User: The target is a molybdopterin-dependent oxidoreductase from Dyella.

Target sequence: MRPWVVGGFLCCMVLSAYAGEPASGLLDPPVIKLSLDGKPAYSLDRAALAAFPRTTVKTAANGEPQSAWQGVALEDIVERVCVASGDSLYGRALARFVRVTAANGAQVVFSAAELAPDYGKTEVILADTKDGKPLEQGAPFRLVVPGDKRTDRWISHVTAIEVVDASTP

Starting minibinder: SMEREFWKILSRLYREKGASSEEVIHYIFLLMASIQKLAKEIEKKGFDPEEVAKEVVKATYGKSDEEARENAEKLAEKYLSLN

This is the structural model for those sequences.
């Protein structure tokens, strides 16, 4: 039997041209929309993220070999937002959380203090690399939370990072 | 670190010029490569981070993103060439 030539091959040619051109989104790295209290502040592209220090975390699960993940520490992004807004960690920043949103709408949260080195110091990275290679799953950016026992907070295809004041009037 | 001190000074100076929190965040992320270069030269050569930050704010606040990025990079090259 032939692979896809008949009228399906014409559709396959359209599909192949269609499928062969997703690189525009990959060549134009997706931006991560950064906001403070519901107000847009910046769109992080690969160039902006490349200017951050690189963080490597290692994970192992269920006797599997370790994987090394590289990316940007979420705390490094969040600290800059909090300081730029004039907040200190001892004031309203302690009542702030970080909401991270995936392209599929999945959302996870971390408290700002959970991430801070003087408090929880929870390791969370926005990974773009696994074992020295660009991500294949969860591309182009995914969260890695090596301290969690479950991977449900390792959301894929991150599109937004919001710093939100959870304090009440 | 000197980098953390430097962008904290920048953030304060932008706010003193009247920038909103969103604008300060914008400049800190927009200029991050230049901030890192300047912080290295400040630490290495003993420049006053407050005075360098004043130059950055003057050259960047109220400018287009392209002009602000270009002006900050010119300042980074200036300080790289100094003693």
């Amino acid at each position: 039997m032939r692979p896809w030539v008949v009228g399906g091959f014409l559709c396959c040619m359209v599909l192949s041209a269609y499928a062969g051109e997703p690189a525009s989104g990959l060549l134009d790295p997706p931006v991560i929309k950064l906001s403070l209290d519901g107000k847009p502040a910046y769109s992080l592209d690969r160039a902006a993220l490349a200017a951050f220090p690189r963080t490597t975390v290692k994970t192992a699960a269920n006797g599997e070999p370790q994987s090394a993940w590289q990316g940007v520490a979420l705390e490094d992004i969040v600290e800059r937002v909090c300081v730029a807004s004039g907040d200190s960690l001892y004031g309203r920043a302690l009542a702030r959380f970080v909401r991270v949103t995936a392209a599929n709408g999945a959302q996870v949260v971390f408290s700002a203090a959970e991430l801070a080195p003087d408090y929880g110091k929870t390791e969370v990275i926005l990974a773009d690399t696994k074992d020295g290679k660009p991500l294949e799953q969860g591309a182009p950016f995914r969260l890695v939370v090596p301290g969690d026992k479950r991977t449900d907070r390792w959301i894929s295809h991150v599109t937004a990072i919001e710093v939100v004041d959870a304090s009440t009037p | 670190s000197m980098e953390r001190e430097f962008w904290k000074i920048l953030s304060r100076l932008y706010r003193e010029k009247g920038a909103s929190s969103e604008e300060v965040i914008h400049y800190i992320f927009l200029l991050m490569a230049s901030i890192q270069k300047l912080a290295k030269e400040i630490e290495k050569k003993g420049f006053d981070p407050e005075e360098v930050a004043k130059e950055v704010v003057k050259a960047t606040y109220g400018k287009s993103d392209e002009e602000a990025r270009e002006n900050a990079e010119k300042l980074a090259e200036k300080y790289l060439s100094l003693n």

Model: All structures and outcomes here come from predictions rather than measurements.

User: The first design changes binder Arg15 to Leu, Phe29 to Leu and Leu30 to Pro. Arg15 hydrogen-bonds to the backbone of target Val83 and Ala84, Phe29 fills a target pocket including Leu34, Phe52 and Ile77, and Leu30 touches target Tyr42. Is it at least as good as the start?

Model: No, it is predicted to fall far short, with no reliable binding pose. Proline probably disrupts helix 2 and leucine may underfill the pocket, but their effects can't be separated. The start remains the parent.

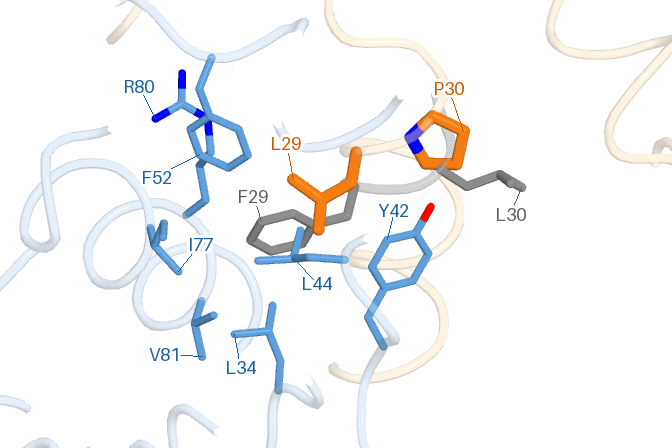
Phe29 to Leu and Leu30 to Pro near target Tyr42 and Phe52, with old side chains gray, new ones orange and target residues blue. Only one of the repeated predictions is pictured each time, with dashes for its possible hydrogen bonds; the discussion ignores those that don't recur across predictions.

User: Binder Ile25 touches target Leu36, Ala41, Val81 and Ala84, while Gln36 hydrogen-bonds to target Ala51's backbone. Summarise the consequence of Ile25 to Val with Gln36 to Ala.

Model: Predicted binding is enhanced, and this becomes the parent. On helix 2, Val25 loses only Leu36, and Ala36 just grazes Ala51. Binder Ser11 and Ile28 now meet target Ala84, though Glu3 loses its salt bridge to target Arg80. The smaller side chains may let the helices settle closer.

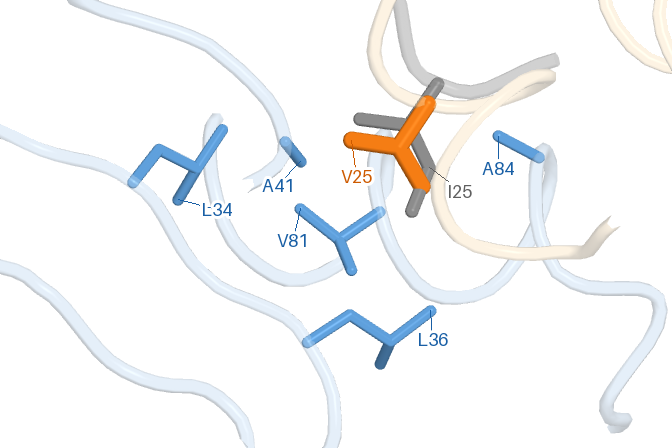
Ile25 to Val beside target Leu36, Ala41, Val81 and Ala84.

User: Evaluate binder Val24 to Leu with Arg69 to Gly. Val24 rests on target Ala84, and Arg69, in helix 4, brushes target Tyr42.

Model: It probably underperforms the parent by a wide margin. No dependable pose emerges. Leucine may crowd Ala84, or glycine may destabilise helix 4.

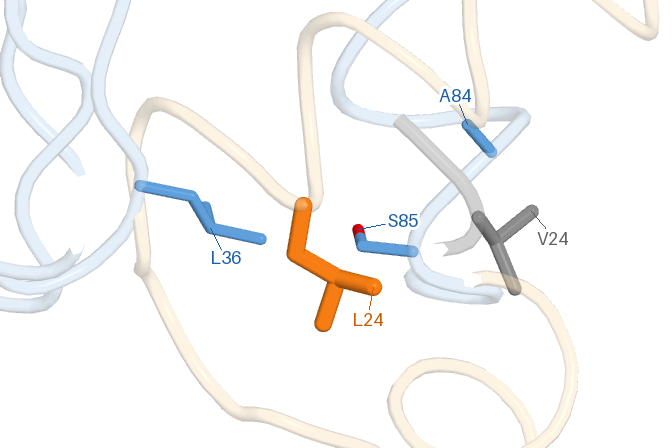
Val24 to Leu, overlaid on the parent's pose, near target Ala84 and Ser85.

User: Binder Trp7 lies against target Arg80, Met32 touches target Ala48, Phe52 and Arg80, and Leu80 makes no lasting contact. Does Trp7 to Arg, Met32 to Ala and Leu80 to Ala at least match the parent?

Model: No, it falls short in the prediction. Arg7, in helix 1, forms a salt bridge with target Glu79 but sits near the like-charged Arg80, which regains its bridge to binder Glu3. Ala32 hardly reaches target Ala51, so lost packing there is a likely cost.

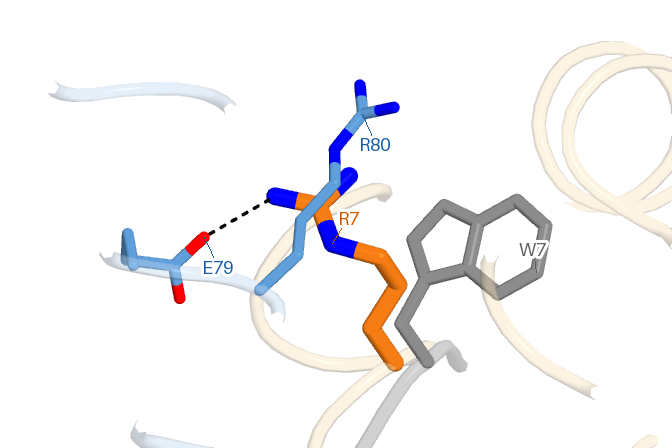
Trp7 to Arg beside target Glu79 and Arg80.

User: What do binder Phe29 to Trp and Met32 to Asn mean for binding? Both old residues touch target Phe52 and Arg80.

Model: Predicted binding is greatly reduced, and the binder finds no convincing placement. Tryptophan may be too large for the pocket, and asparagine too short to replace methionine's packing.

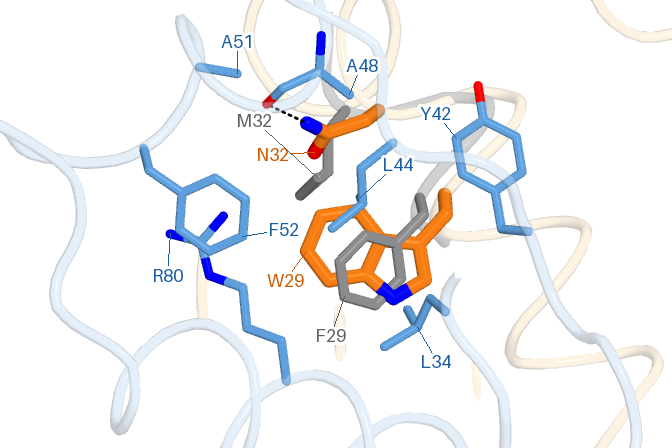
Phe29 to Trp and Met32 to Asn near target Tyr42, Phe52 and Arg80.

User: Evaluate binder Trp7 to Arg, Met32 to Gln and Leu80 to Ala. Again, Trp7 and Met32 lean on target Arg80, and Leu80 has no stable partner.

Model: It probably outperforms the parent, and takes its place. Arg7 again pairs with target Glu79, and Glu3 with Arg80. Gln32 lies against target Ala51 and Phe52 and hydrogen-bonds to Arg80. Only position 32 differs from the earlier Ala32 design, so glutamine accounts for the gap between them, probably by combining reach with a polar tip.

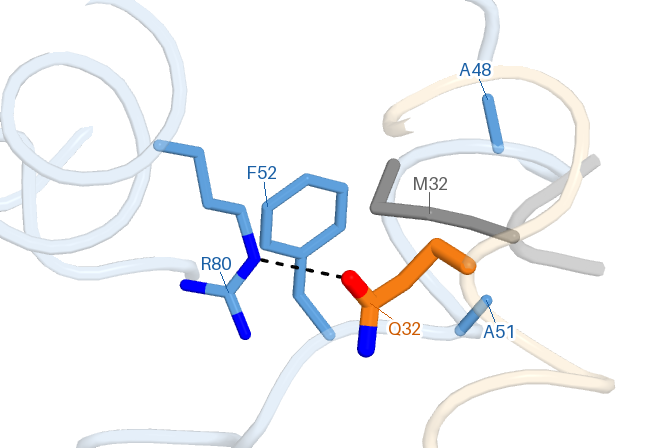
Met32 to Gln among target Ala48, Ala51, Phe52 and Arg80.

User: Binder Lys8, Ser11 and Glu22 touch target Val83, Ala84 and Lys39, respectively. I need something as good as the new parent. Does Lys8 to Thr, Ser11 to Asn and Glu22 to Pro clear that bar?

Model: No, it is expected to miss by a long way. Thr8 nearly loses Val83, while Asn11 and Pro22 keep their neighbours. The contacts hardly explain so large a drop, though proline removes a negative charge near Lys39.

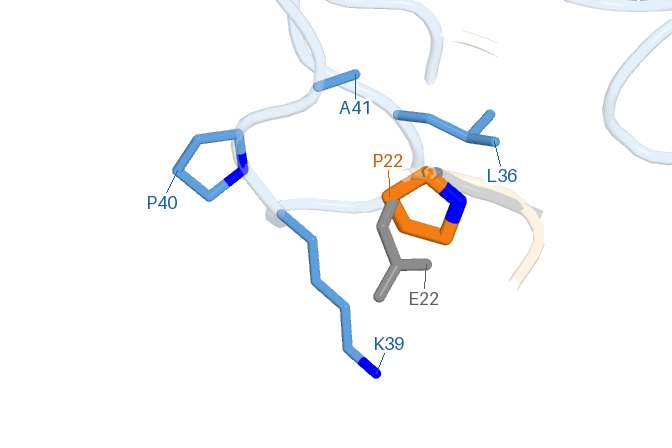
Glu22 to Pro near target Lys39, Pro40 and Ala41.

User: Summarise the effect of binder Glu3 to Tyr, Val24 to Leu and Gln32 to Val. Glu3 and Gln32 make polar contacts with target Arg80, and Val24 meets target Ala84.

Model: Computed binding is sharply reduced, without a trustworthy pose. Tyrosine cannot keep the salt bridge, nor valine the hydrogen bond, and Leu24 may again be too bulky.

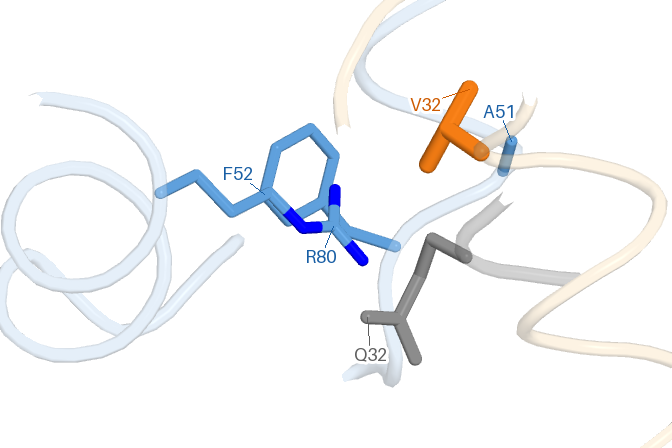
Gln32 to Val beside target Ala51, Phe52 and Arg80.

User: Binder Arg4 and Arg7 form salt bridges with target Glu79, and Ile28 touches target Arg80. How does Arg4 to Phe, Arg7 to His and Ile28 to Gln compare?

Model: It probably underperforms the parent. Phe4 rests on target Glu79 and Val83, His7 hydrogen-bonds to Arg80, and Gln28 stays against Arg80. These contacts apparently don't repay the lost charge pairing.

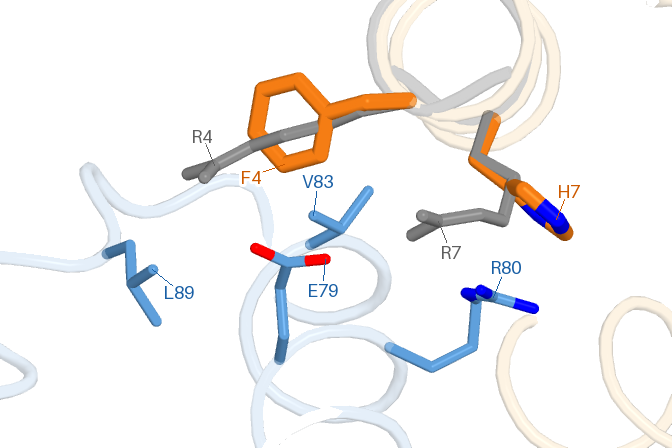
Arg7 to His and Arg4 to Phe near target Glu79, Arg80 and Val83.

User: Does binder Arg7 to Met with Thr60 to Val hold the parent's level? Arg7 contacts target Glu79 and Arg80, while Thr60, in helix 3, has no consistent target contact.

Model: No, it is predicted to fall below it. Met7 still touches Arg80 but cannot pair with Glu79. That suggests the salt bridge is worth having a like charge nearby, although Val60 could also contribute.

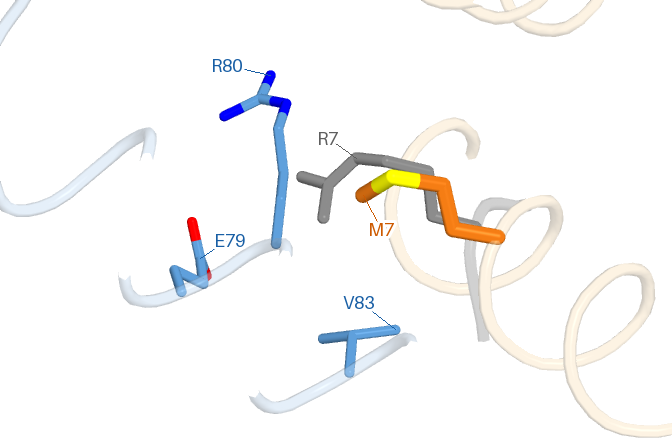
Arg7 to Met beside target Glu79, Arg80 and Val83.

User: Binder Ser21, Glu22 and Leu30 touch target Ser85, Lys39 and Tyr42, respectively. Sum up Ser21 to Phe, Glu22 to Tyr and Leu30 to Arg.

Model: Modelled binding is reduced. Phe21 adds target Leu36 and Ala84, and Tyr22 hydrogen-bonds to target Pro40's backbone, but Arg30 leaves Tyr42. Binder Arg15 loses its backbone bond, and Arg4 trades target Glu79 for Glu75 and Asp76. The new aromatic rings may nudge the binder out of position.

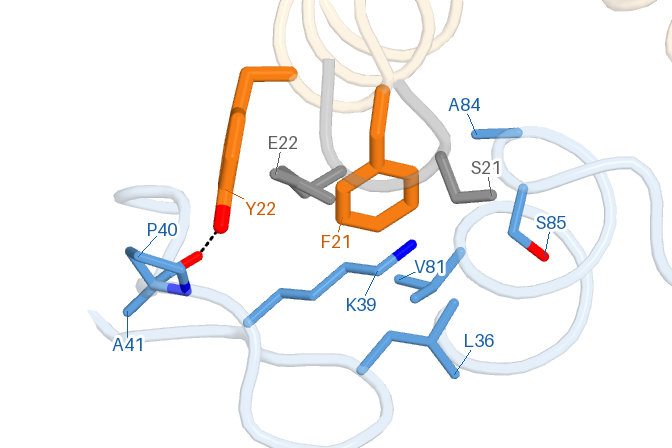
Ser21 to Phe and Glu22 to Tyr near target Leu36, Pro40 and Ser85.

User: Assess binder Ile28 to Val with Phe29 to His. Ile28 lies on target Arg80, and Phe29 occupies the hydrophobic pocket.

Model: It probably does far worse than the parent. Val28 keeps Arg80, but His29 gives up the pocket and touches only target Ala48. A smaller, polar ring is likely a poor fit for that nonpolar site.

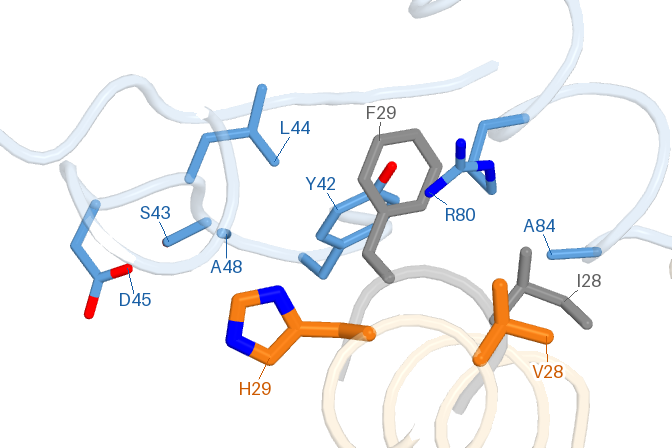
Phe29 to His and Ile28 to Val near target Tyr42, Ala48 and Arg80.

User: Binder Arg7 pairs with target Glu79, and Gln32 hydrogen-bonds to target Arg80. Is reverting Arg7 to Trp and Gln32 to Met at least as good as keeping them?

Model: No, the prediction puts it far behind. Trp7 covers target Glu79, Arg80 and Val83, and Met32 meets target Ala51, Phe52 and Arg80, but their polar bonds are gone. Packing alone seems to serve this charged patch less well.

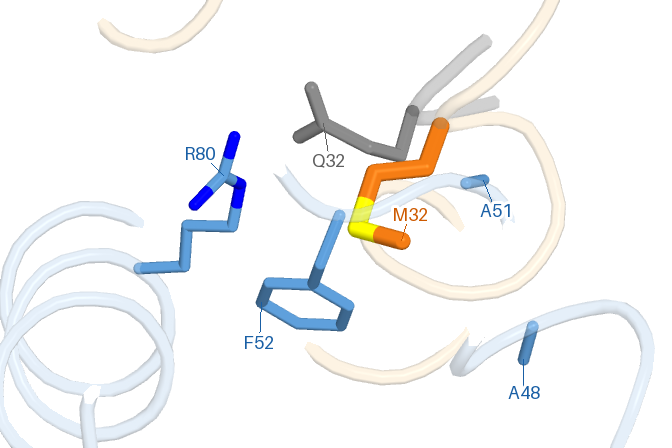
Gln32 to Met among target Ala51, Phe52 and Arg80.

User: Binder Ser11 touches target Ala84, and Arg15 hydrogen-bonds to that residue's backbone. What follows from Ser11 to Lys with Arg15 to Tyr?

Model: Much weaker binding is predicted, with no well-defined pose. Lysine may crowd this part of helix 1 against the target, and tyrosine may fail to reproduce arginine's backbone bond.

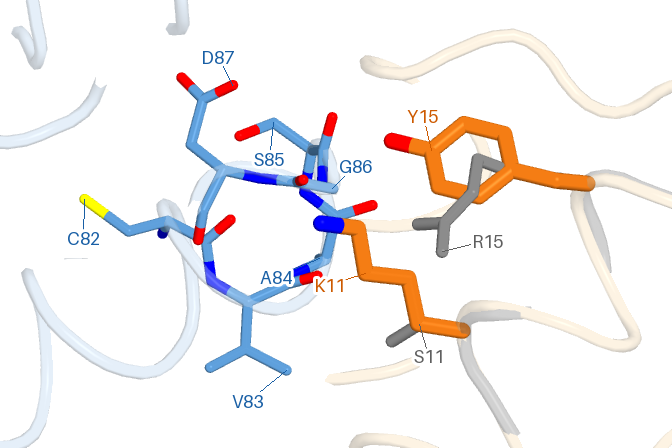
Arg15 to Tyr and Ser11 to Lys, overlaid on the parent's pose, near target Val83 and Ala84.

User: Evaluate binder Glu22 to Asp, Val24 to Glu and Val25 to Ala. Glu22 meets target Lys39, both valines touch target Ala84, and Val25 also reaches target Ala41 and Val81.

Model: It probably trails the parent badly, and its placement is uncertain. Glu24 would put a charge against a nonpolar surface, while Ala25 may leave a gap.

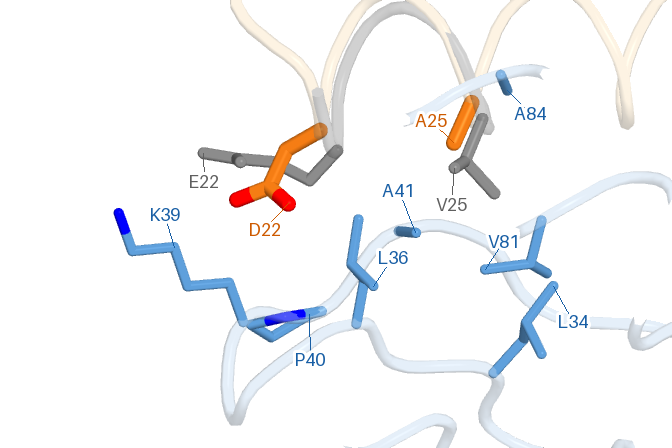
Val25 to Ala and Glu22 to Asp, overlaid on the parent's pose, near target Lys39, Ala41 and Val81.

User: Binder Glu22 to Tyr and Val24 to Tyr replace residues touching target Lys39 and Ala84. Does this design measure up to the parent?

Model: No, it is predicted to fall far short. Tyr22 hydrogen-bonds to target Leu36's backbone and Tyr24 keeps Ala84, but binder Lys8, Ser11 and Arg15 lose their hold on target Val83 and Ala84. Bulk at position 24 may push helix 1 away.

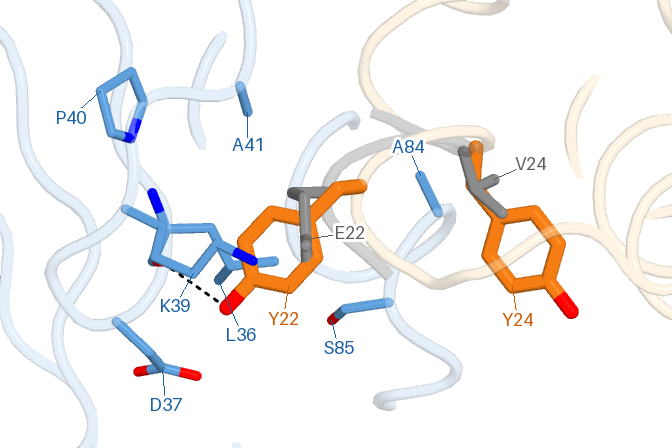
Glu22 to Tyr and Val24 to Tyr near target Leu36, Lys39 and Ala84.

User: Which design is best overall?

Model: The one carrying Trp7 to Arg, Ile25 to Val, Met32 to Gln, Gln36 to Ala and Leu80 to Ala. It is predicted to be far better than the start, with a confidently modelled interface.

Final sequence: SMEREFRKILSRLYREKGASSEEVVHYIFLLQASIAKLAKEIEKKGFDPEEVAKEVVKATYGKSDEEARENAEKLAEKYASLN

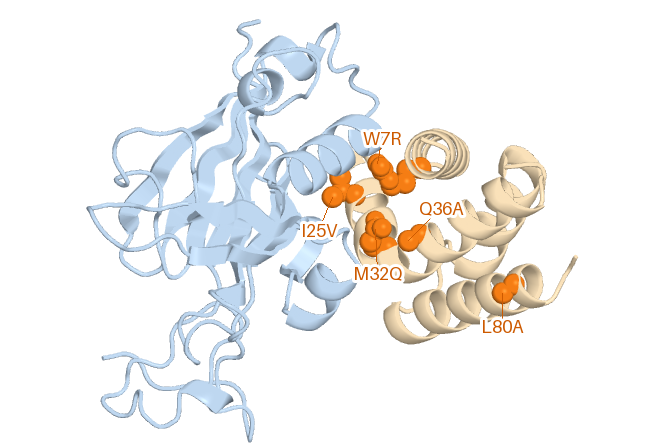
The final complex, with the target pale blue, the binder pale orange and side chains that differ from the start as orange spheres.

User: What does this target want from a binder?

Model: The predictions favor a hydrophobic centre on helix 2, with binder Phe29 in the pocket, Leu30 on target Tyr42, and compact valines at 24 and 25 against target Ala84. Beside it, they favor polar partners: binder Arg4 and Arg7 for target Glu79, and binder Glu3 and Gln32 for target Arg80. Binder Lys8, a small Ser11 and the hydrogen-bond donor Arg15 hold helix 1 against target Val83 and Ala84.

The evidence is cleanest for glutamine over alanine at 32, since substitutions come in groups. With that caution, the predictions argue against resizing Phe29 or making it polar, adding bulk or charge at 24, putting proline in helix 2, and trading the polar bonds to target Glu79 and Arg80 for packing alone.